Mutations in a minibinder against a phage tail assembly protein

The target was a phage tail assembly protein with the sequence: MARYDHEKLIEGLNNLTGFDFTKAELRVRREGDVMPDITFSKRFQAEIAAIALKESAKVLMTMPISDFAEMCAEVGVFLLRGSAEKKGLHLDNNAEELPSDLESAEA

The starting binder had the sequence: SEKIHSKQVIKALKVFEKASKKYAKDYDTSPEAQKPIPGSFTKAGQLIIQHPNKKKELKYLKKLLKLSQKYGLSDLAAMVKTLIRQAS

A model of the two together, with the target as the first chain:
């Protein structure tokens, strides 16, 4: 059982602006987060969720750890998907392919 | 083409596995040493969710989950579980 409103989170994420992103990033960096890609920082993901849900990050951090982890993962996935949509045009480039000696990389 | 896309996914999964395996082996927790993991995860994830075959998308997401779990990357595993729910 999640302690946050999933539909409200998604709606709020869709309404985020560059101001929201920059504010969350600055706040998290000032608190000492050195994650090279900030979109993988749980603190950043929580700050983004707080903006989207119109809640304080402190309130969100009081939910059970499994619910908090799920919320952060939903933010992380949203950001990953947004970047993928912009890169979709690059996947049509015929970048050369390596030969097939790299098969069976699945483990 | 679907075959070309699948080859790109397999290559990205291999890069992610190598980065994750090196992290597990070396135990270097510095941000610079960990940097290849988020980058390779992102590339693999983005290629997988853009796969034109939805059955293949789910297959590769399950492989990405297994790799994330194998190397103790629980935050990434949670993201992959979310991706699997969305693809199901």
């Amino acid at each position: 059982m999640a302690r946050y409103d999933h539909e409200k989170l998604i709606e709020g994420l869709n309404n985020l602006t560059g101001f929201d992103f920059t504010k969350a990033e600055l706040r998290v960096r000032r608190e000492g987060d050195v994650m090279p890609d900030i979109t993988f920082s749980k603190r950043f993901q929580a700050e983004i969720a707080a903006i989207a849900l119109k809640e304080s990050a402190k309130v969100l951090m009081t939910m059970p750890i499994s619910d908090f982890a799920e919320m952060c993962a939903e933010v992380g996935v949203f950001l990953l998907r947004g970047s993928a949509e912009k890169k979709g045009l690059h996947l049509d480039n015929n970048a050369e392919e390596l030969p097939s000696d790299l098969e069976s990389a699945e483990a | 083409s679907e075959k070309i896309h699948s080859k790109q996914v397999i290559k990205a999964l291999k890069v992610f596995e190598k980065a994750s395996k090196k992290y597990a082996k070396d135990y270097d927790t510095s941000p610079e040493a960990q940097k290849p993991i988020p980058g390779s995860f992102t590339k693999a994830g983005q290629l997988i969710i853009q796969h034109p075959n939805k059955k293949k998308e789910l297959k590769y997401l399950k492989k990405l989950l297994k790799l994330s779990q194998k190397y103790g990357l629980s935050d990434l595993a949670a993201m992959v579980k979310t991706l699997i729910r969305q693809a199901s």

All structures and effects on binding described here were inferred by computation, and none was measured.

The first candidate combined the binder mutations Gln46→Trp and Tyr60→Leu, and it ranked far lower than the starting design, its parent. In helix 2, Gln46 had hydrogen-bonded to the target's Ser83, Lys87 and Leu80 backbone. Tryptophan covered the same patch and reached Leu91, but lost these bonds, and the binder shifted. Position 60, in helix 3, had no steady target contact with either side chain, although an effect on the fold could not be excluded.

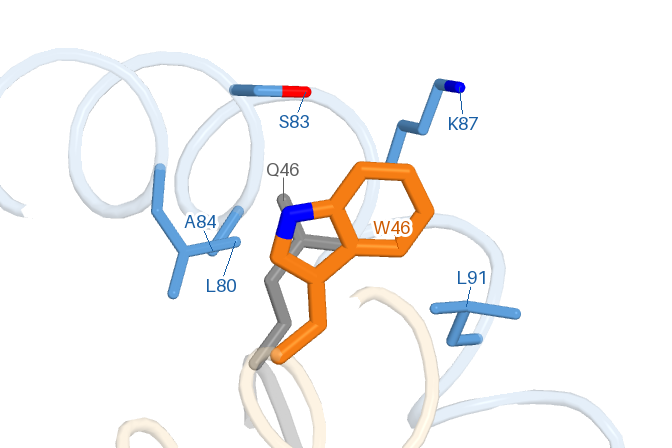
Gln46→Trp beside target Leu80, Ser83, Ala84, Lys87 and Leu91, with the old side chain gray, the new one orange and target residues blue. Here and below, any dashes link polar atoms that lie close in one sampled model; the text goes by what most predictions agree on, which may be fewer bonds.

With Lys35→Glu and Leu67→Arg, computed binding went down sharply. Lys35 in helix 2 had rested against the target's Pro36, while Leu67 in helix 3 had no lasting target contact. The variant could not be placed reliably, so contacts did not reveal whether the charge reversal or the lost hydrophobic residue mattered more.

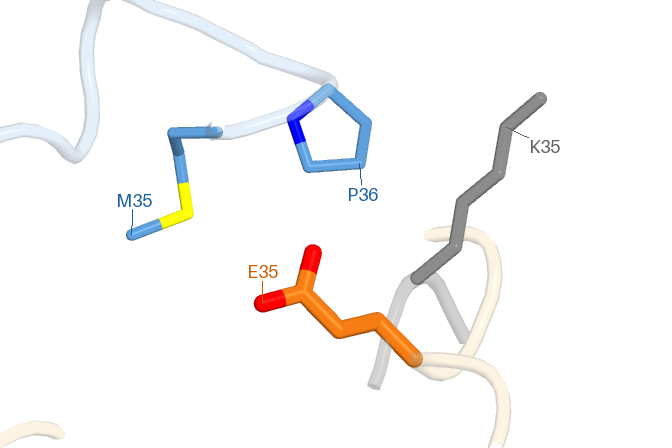
Lys35→Glu, overlaid on the parent's pose, near target Met35 and Pro36.

The pair Leu47→Arg and Leu76→Val was strongly disfavored by the calculation. Leu47 in helix 2 had lain against target Leu91, and Leu76 in helix 4 against target Phe40. No dependable complex emerged. Adding charge to one hydrophobic contact and shortening the other could each have contributed.

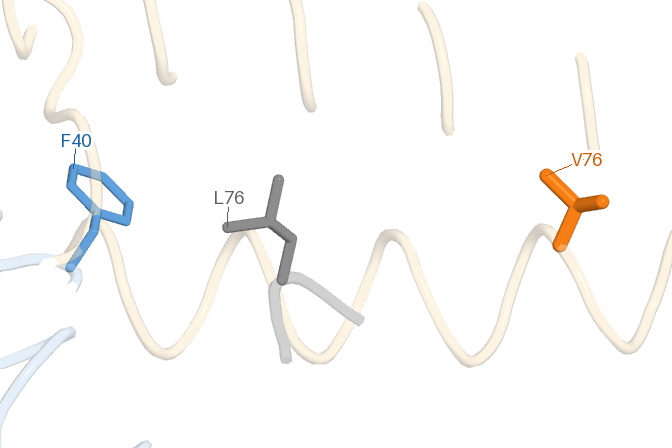
Leu76→Val, overlaid on the parent's pose, beside target Phe40.

Tyr60→Lys together with Gln86→Phe made the modelled interaction much weaker. Gln86 in helix 4 had hydrogen-bonded to target Arg81, which a phenylalanine side chain cannot do, whereas Tyr60 lay outside the interface. The binding arrangement became uncertain, and neither mutation could be singled out.

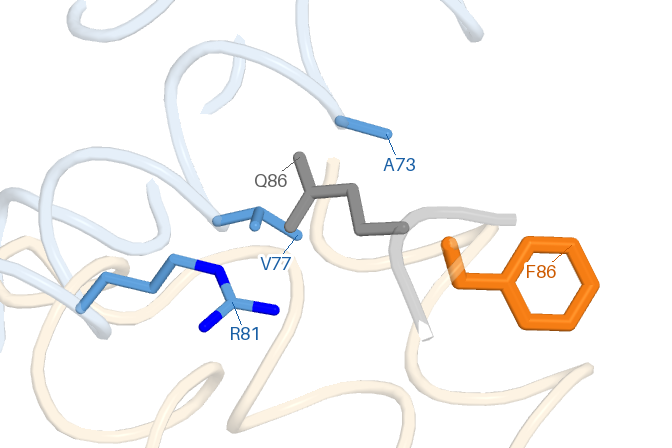
Gln86→Phe, overlaid on the parent's pose, with target Ala73, Val77 and Arg81.

A candidate carrying only Met79→Tyr ranked far lower. From helix 4, methionine had fitted against a nonpolar surface formed by the target's Phe40, Ala73, Gly76 and Val77. With tyrosine the binder had no well-defined placement, suggesting that a rigid ring suited this site less well than a flexible chain.

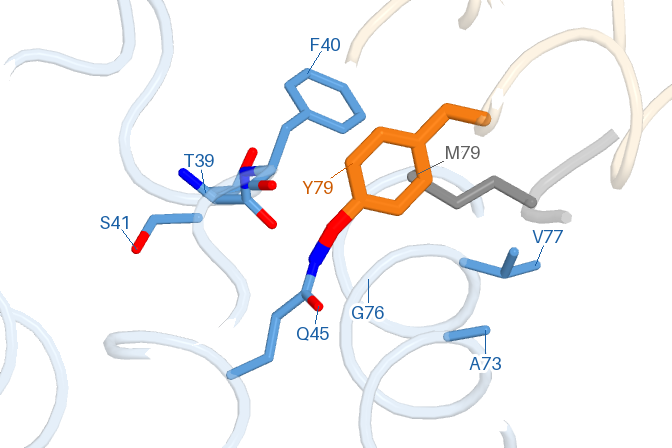
Met79→Tyr among target residues including Phe40, Ala73, Gly76 and Val77.

Computed binding fell steeply with Leu83→Pro. The leucine had touched target Val77, and the variant gave no trustworthy complex. Proline is shorter and lacks the backbone amide hydrogen that a helix uses, so it probably both removed the contact and disturbed helix 4.

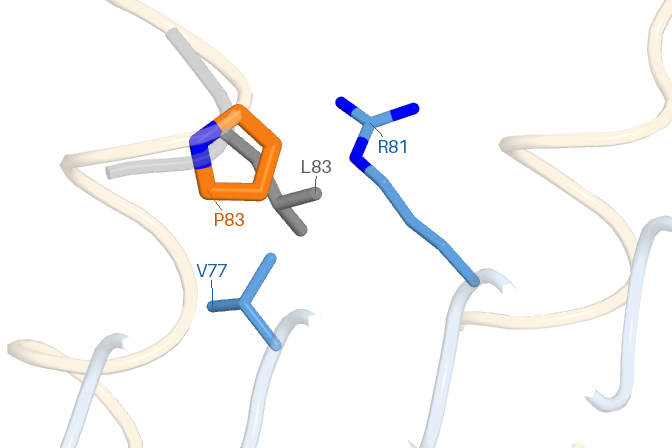
Leu83→Pro near target Val77 and Arg81.

Gln46→Met weakened the modelled interaction. Methionine lay against the target's Ser83, Ala84 and Lys87, but made none of glutamine's hydrogen bonds and lost the contact with Leu80. Since the two side chains are similar in size, the result suggested that this patch rewarded a polar partner.

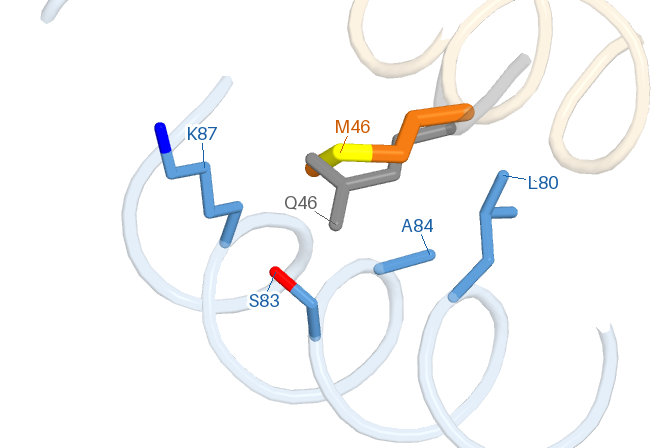
Gln46→Met with target Leu80, Ser83, Ala84 and Lys87.

With Ala78→Glu and Thr82→Val, computed binding went up, and this candidate became the parent. Both sites lay in helix 4. Thr82 had contacted target Glu74 and Val77; valine, with a methyl in place of the hydroxyl, kept both and added Ala73 as the binder shifted. Ala78 had only grazed target Ala73, and glutamate just brushed Ala69 and Ala73. A better nonpolar fit at position 82 was plausible, but neither mutation was tested alone.

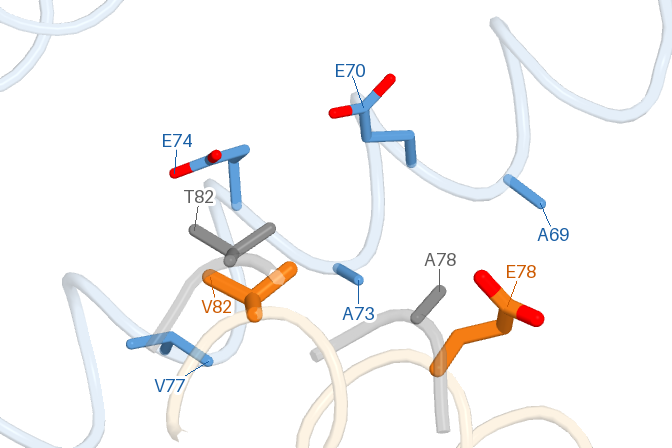
Thr82→Val and Ala78→Glu facing target Ala69, Glu70, Ala73, Glu74 and Val77.

Against this new parent, Ile49→Val with Met79→Phe ranked far lower. Ile49 in helix 2 had leaned on target Arg81, and Met79 on the patch around target Phe40 and Val77. The variant's position on the target was unresolved. The loss was consistent with a ring fitting poorly at position 79, although shortening Ile49 might also have contributed.

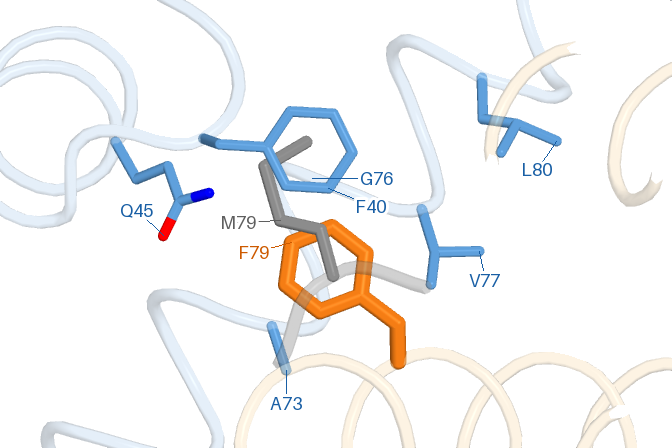
Met79→Phe with target Phe40, Gln45, Ala73, Gly76, Val77 and Leu80.

Pro31→Leu and Glu78→Leu together left computed binding about the same and were not retained. In helix 2, Leu31 touched target Val34 as proline had. Leu78 settled against target Ala69, which glutamate had only skimmed, but the closer nonpolar contact brought no evident net benefit.

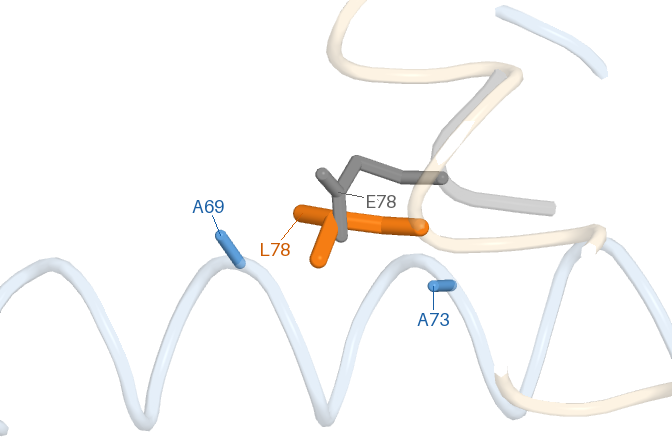
Glu78→Leu beside target Ala69 and Ala73.

The Arg85→Lys candidate ranked about level with the parent, which was kept. Arginine in helix 4 had formed a salt bridge with target Glu74, whereas lysine scarcely reached Glu70. That particular bridge therefore seemed dispensable, at least while the positive charge remained.

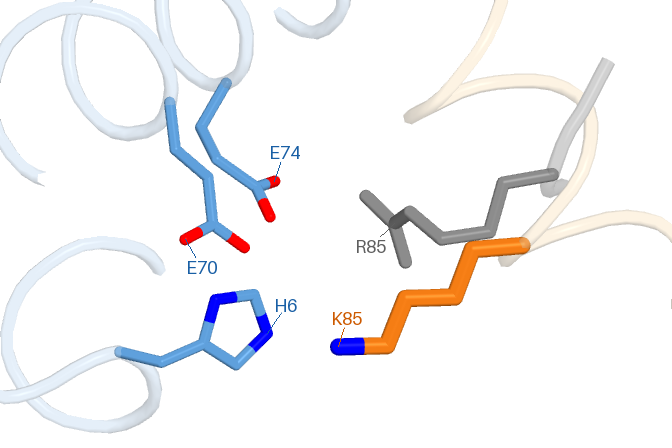
Arg85→Lys near target His6, Glu70 and Glu74.

Lys7→Arg was neither favored nor disfavored by the calculation and was not carried forward. Lysine in helix 1 had no persistent target contact. Arginine lay against target Glu103 and formed a salt bridge with it, while binder Arg85 gained one with target Glu70. Such charge pairs may add little when water competes for them.

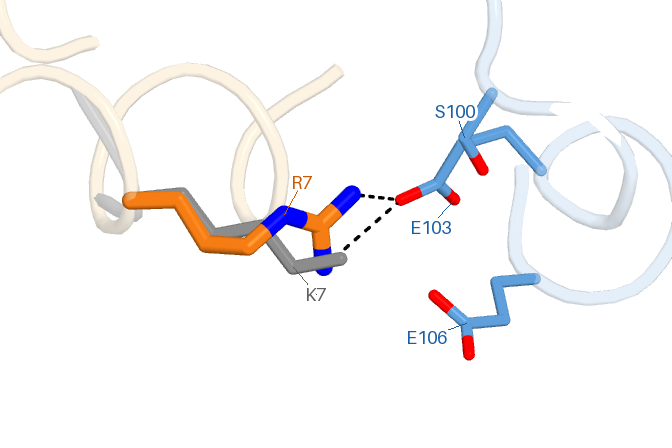
Lys7→Arg near target Ser100, Glu103 and Glu106, with the parent overlaid on the new pose.

Combining Phe41→Met and Gln50→Trp greatly weakened the modelled interaction. In helix 2, Phe41 had spanned the target's Phe40 and Leu80, while Gln50 made only glancing contact with Ala84. No reliable arrangement was found, so losing the ring at one site could not be separated from adding bulk at the other.

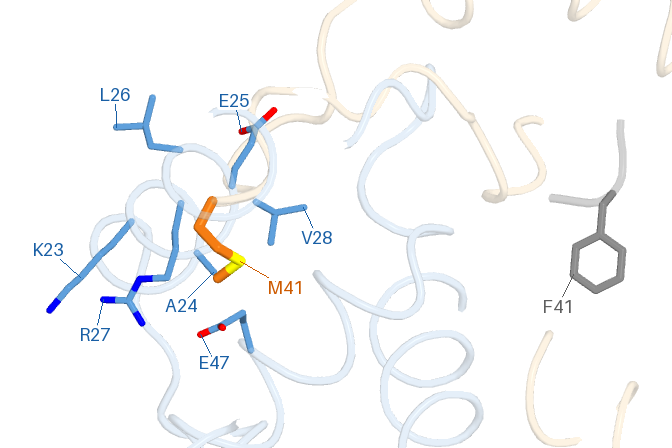
Phe41→Met, overlaid on the parent's pose, with target Lys23 through Val28 and Glu47.

Pro38→Gln ranked higher and joined Glu78 and Val82 in the parent. Proline in helix 2 had contacted only target Phe40. Glutamine kept that contact, reached Met35 and hydrogen-bonded to the backbone of Asp37, while binder Gln34 came to rest on target Pro36. Loops often leave backbone groups free to pair, which probably explained why a longer polar side chain suited this one. Removing proline may also have helped the helix.

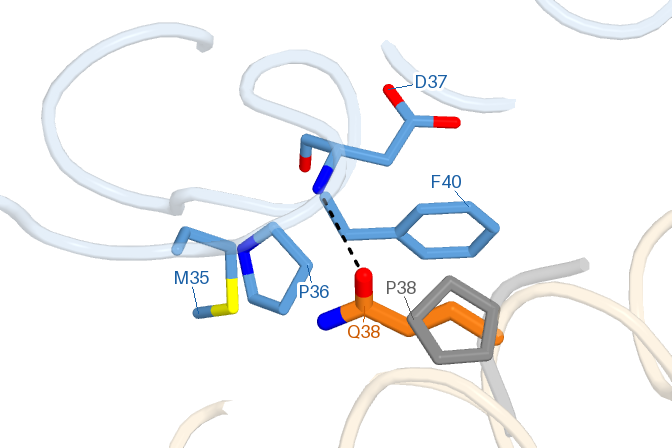
Pro38→Gln with target Met35, Pro36, Asp37 and Phe40.

When Met79→Tyr was made in this parent, computed binding went down. Tyrosine retained methionine's contacts with target Phe40, Ala73 and Val77 and added hydrogen bonds to Gln45 and the Phe40 backbone, but lost Gly76. The new bonds apparently did not compensate for methionine's closer fit to the target helix.

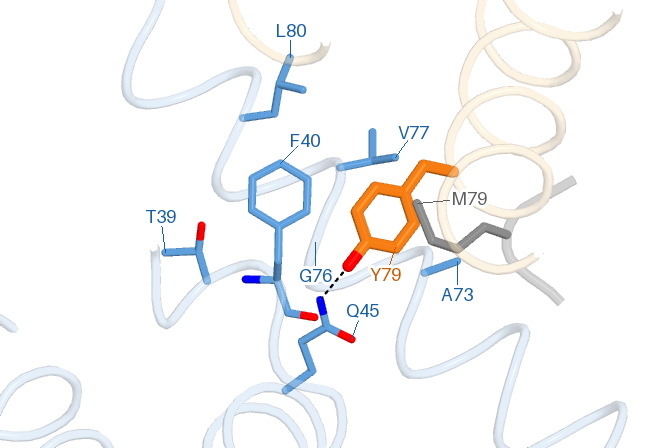
Met79→Tyr among target residues including Phe40, Gln45, Ala73, Gly76 and Val77.

Glu78→Arg left the ranking essentially unchanged, so glutamate stayed. Where glutamate had lightly touched the target's Ala69, Glu70 and Ala73, arginine lay against both alanines. The binder shifted, and its Asp75 gained packing against target Lys42. Tolerance of a charge reversal suggested that position 78 was permissive.

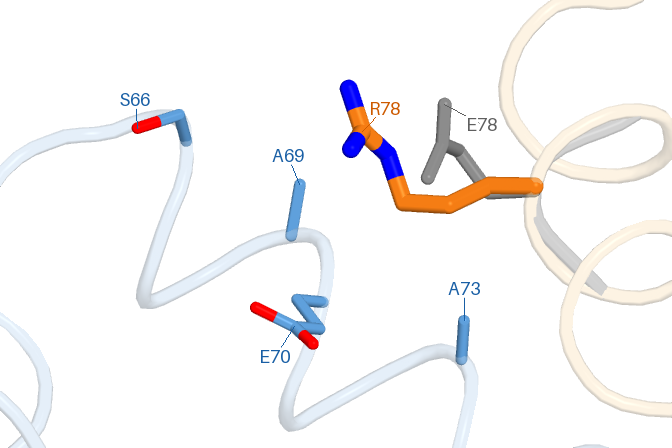
Glu78→Arg near target Ser66, Ala69, Glu70 and Ala73, with the parent overlaid on the new pose.

The calculation disfavored Val82→Arg. Arginine exchanged valine's packing against target Ala73, Glu74 and Val77 for salt bridges with Glu70 and Glu74. The binder moved, so that its Thr42 met target Leu80 in place of its Phe41, and its Glu78 settled on target Ala73. Compact packing here appeared to be worth more than pairing with the nearby acids.

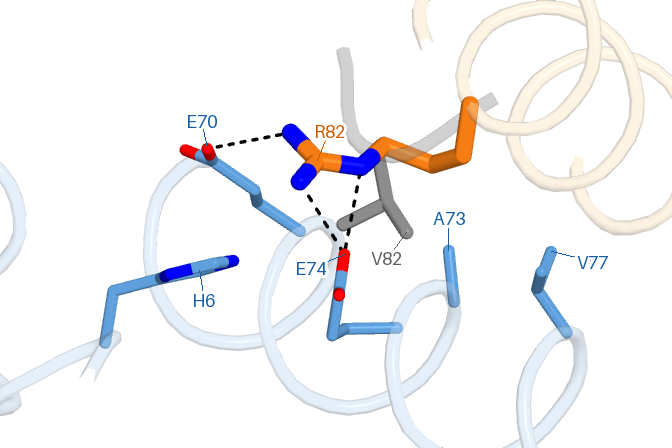
Val82→Arg with target His6, Glu70, Ala73, Glu74 and Val77.

After Gln46→Glu, the modelled interaction was about as strong as before, and glutamine was retained. Glutamate preserved the packing against target Leu80 and Ala84 and the hydrogen bond to Ser83. It lost the bond to the Leu80 backbone but gained a salt bridge with Lys87, while binder Phe41 lost touch with target Leu80. The Ser83 bond, absent with methionine and tryptophan, may have helped make this mutation tolerable.

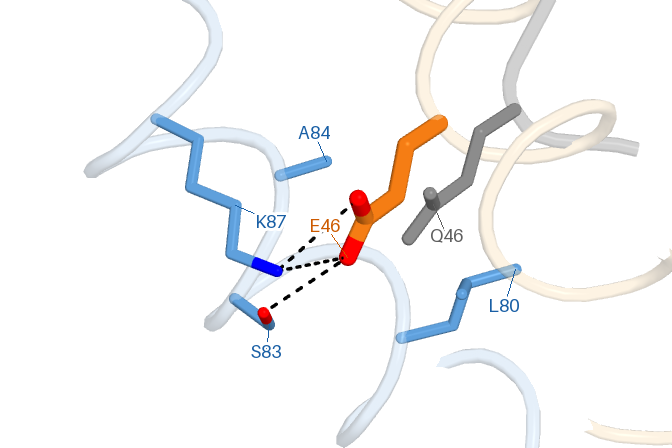
Gln46→Glu with target Leu80, Ser83, Ala84 and Lys87.

Gln50→His made no appreciable difference to computed binding and was not adopted. Glutamine had only just reached target Ala84, and histidine had no consistent contact, suggesting that there was little to lose at this edge of the interface.

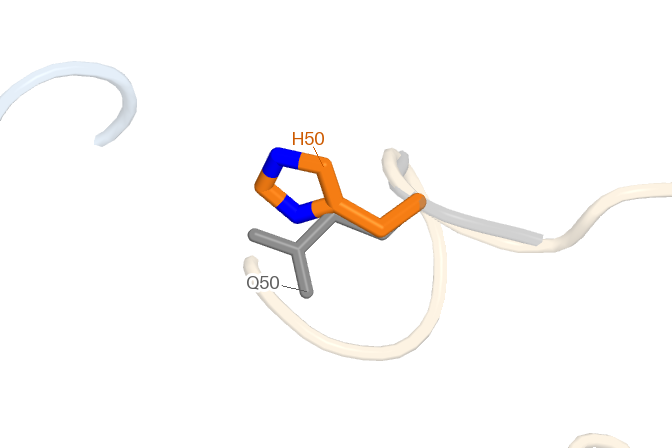
Gln50→His, with the parent overlaid on the new pose and no target residue close enough to be drawn.

The best design overall carried Pro38→Gln, Ala78→Glu and Thr82→Val. It ranked far higher than the starting design, and its interface was predicted with confidence.

Its sequence was: SEKIHSKQVIKALKVFEKASKKYAKDYDTSPEAQKPIQGSFTKAGQLIIQHPNKKKELKYLKKLLKLSQKYGLSDLAEMVKVLIRQAS

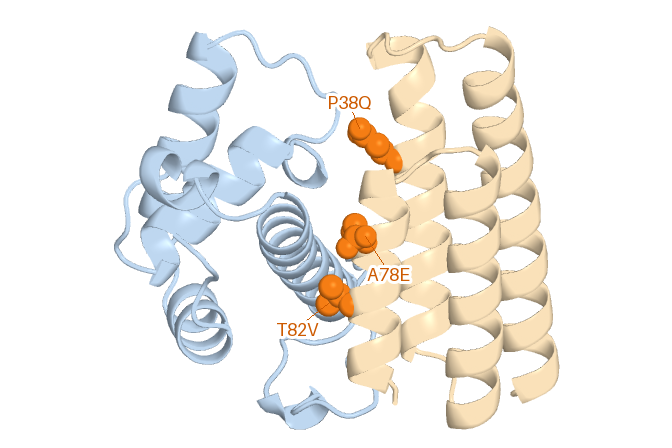
The whole final complex, with the target pale blue, the binder pale orange and the side chains that differ from the start as orange spheres.

Taken together, the predictions favored a binder whose helices 2 and 4 covered the target's Phe40, Ala73, Gly76, Val77 and Leu80 with well-fitting nonpolar side chains. On the binder, flexible methionine was preferred to an aromatic ring at position 79, compact valine to arginine at 82, and leucine to proline at 83. Phe41 and Leu76 completed this surface, although each was changed only alongside another mutation, leaving its own importance uncertain.

Around that center, the predictions favored hydrogen-bonding side chains: glutamine at binder position 38 for the target loop from Met35 to Asp37, and glutamine or glutamate at 46 for target Ser83. The binder's Asp75 and Gln86 paired with target Lys42 and Arg81, respectively, but were not tested individually. Binder positions 7, 31, 78 and 85 accepted the alternatives tried, and 50 accepted histidine. The changes to avoid, according to the calculation, were a ring at 79, proline at 83, a nonpolar residue at 46, and salt bridges gained at the expense of close packing at 82.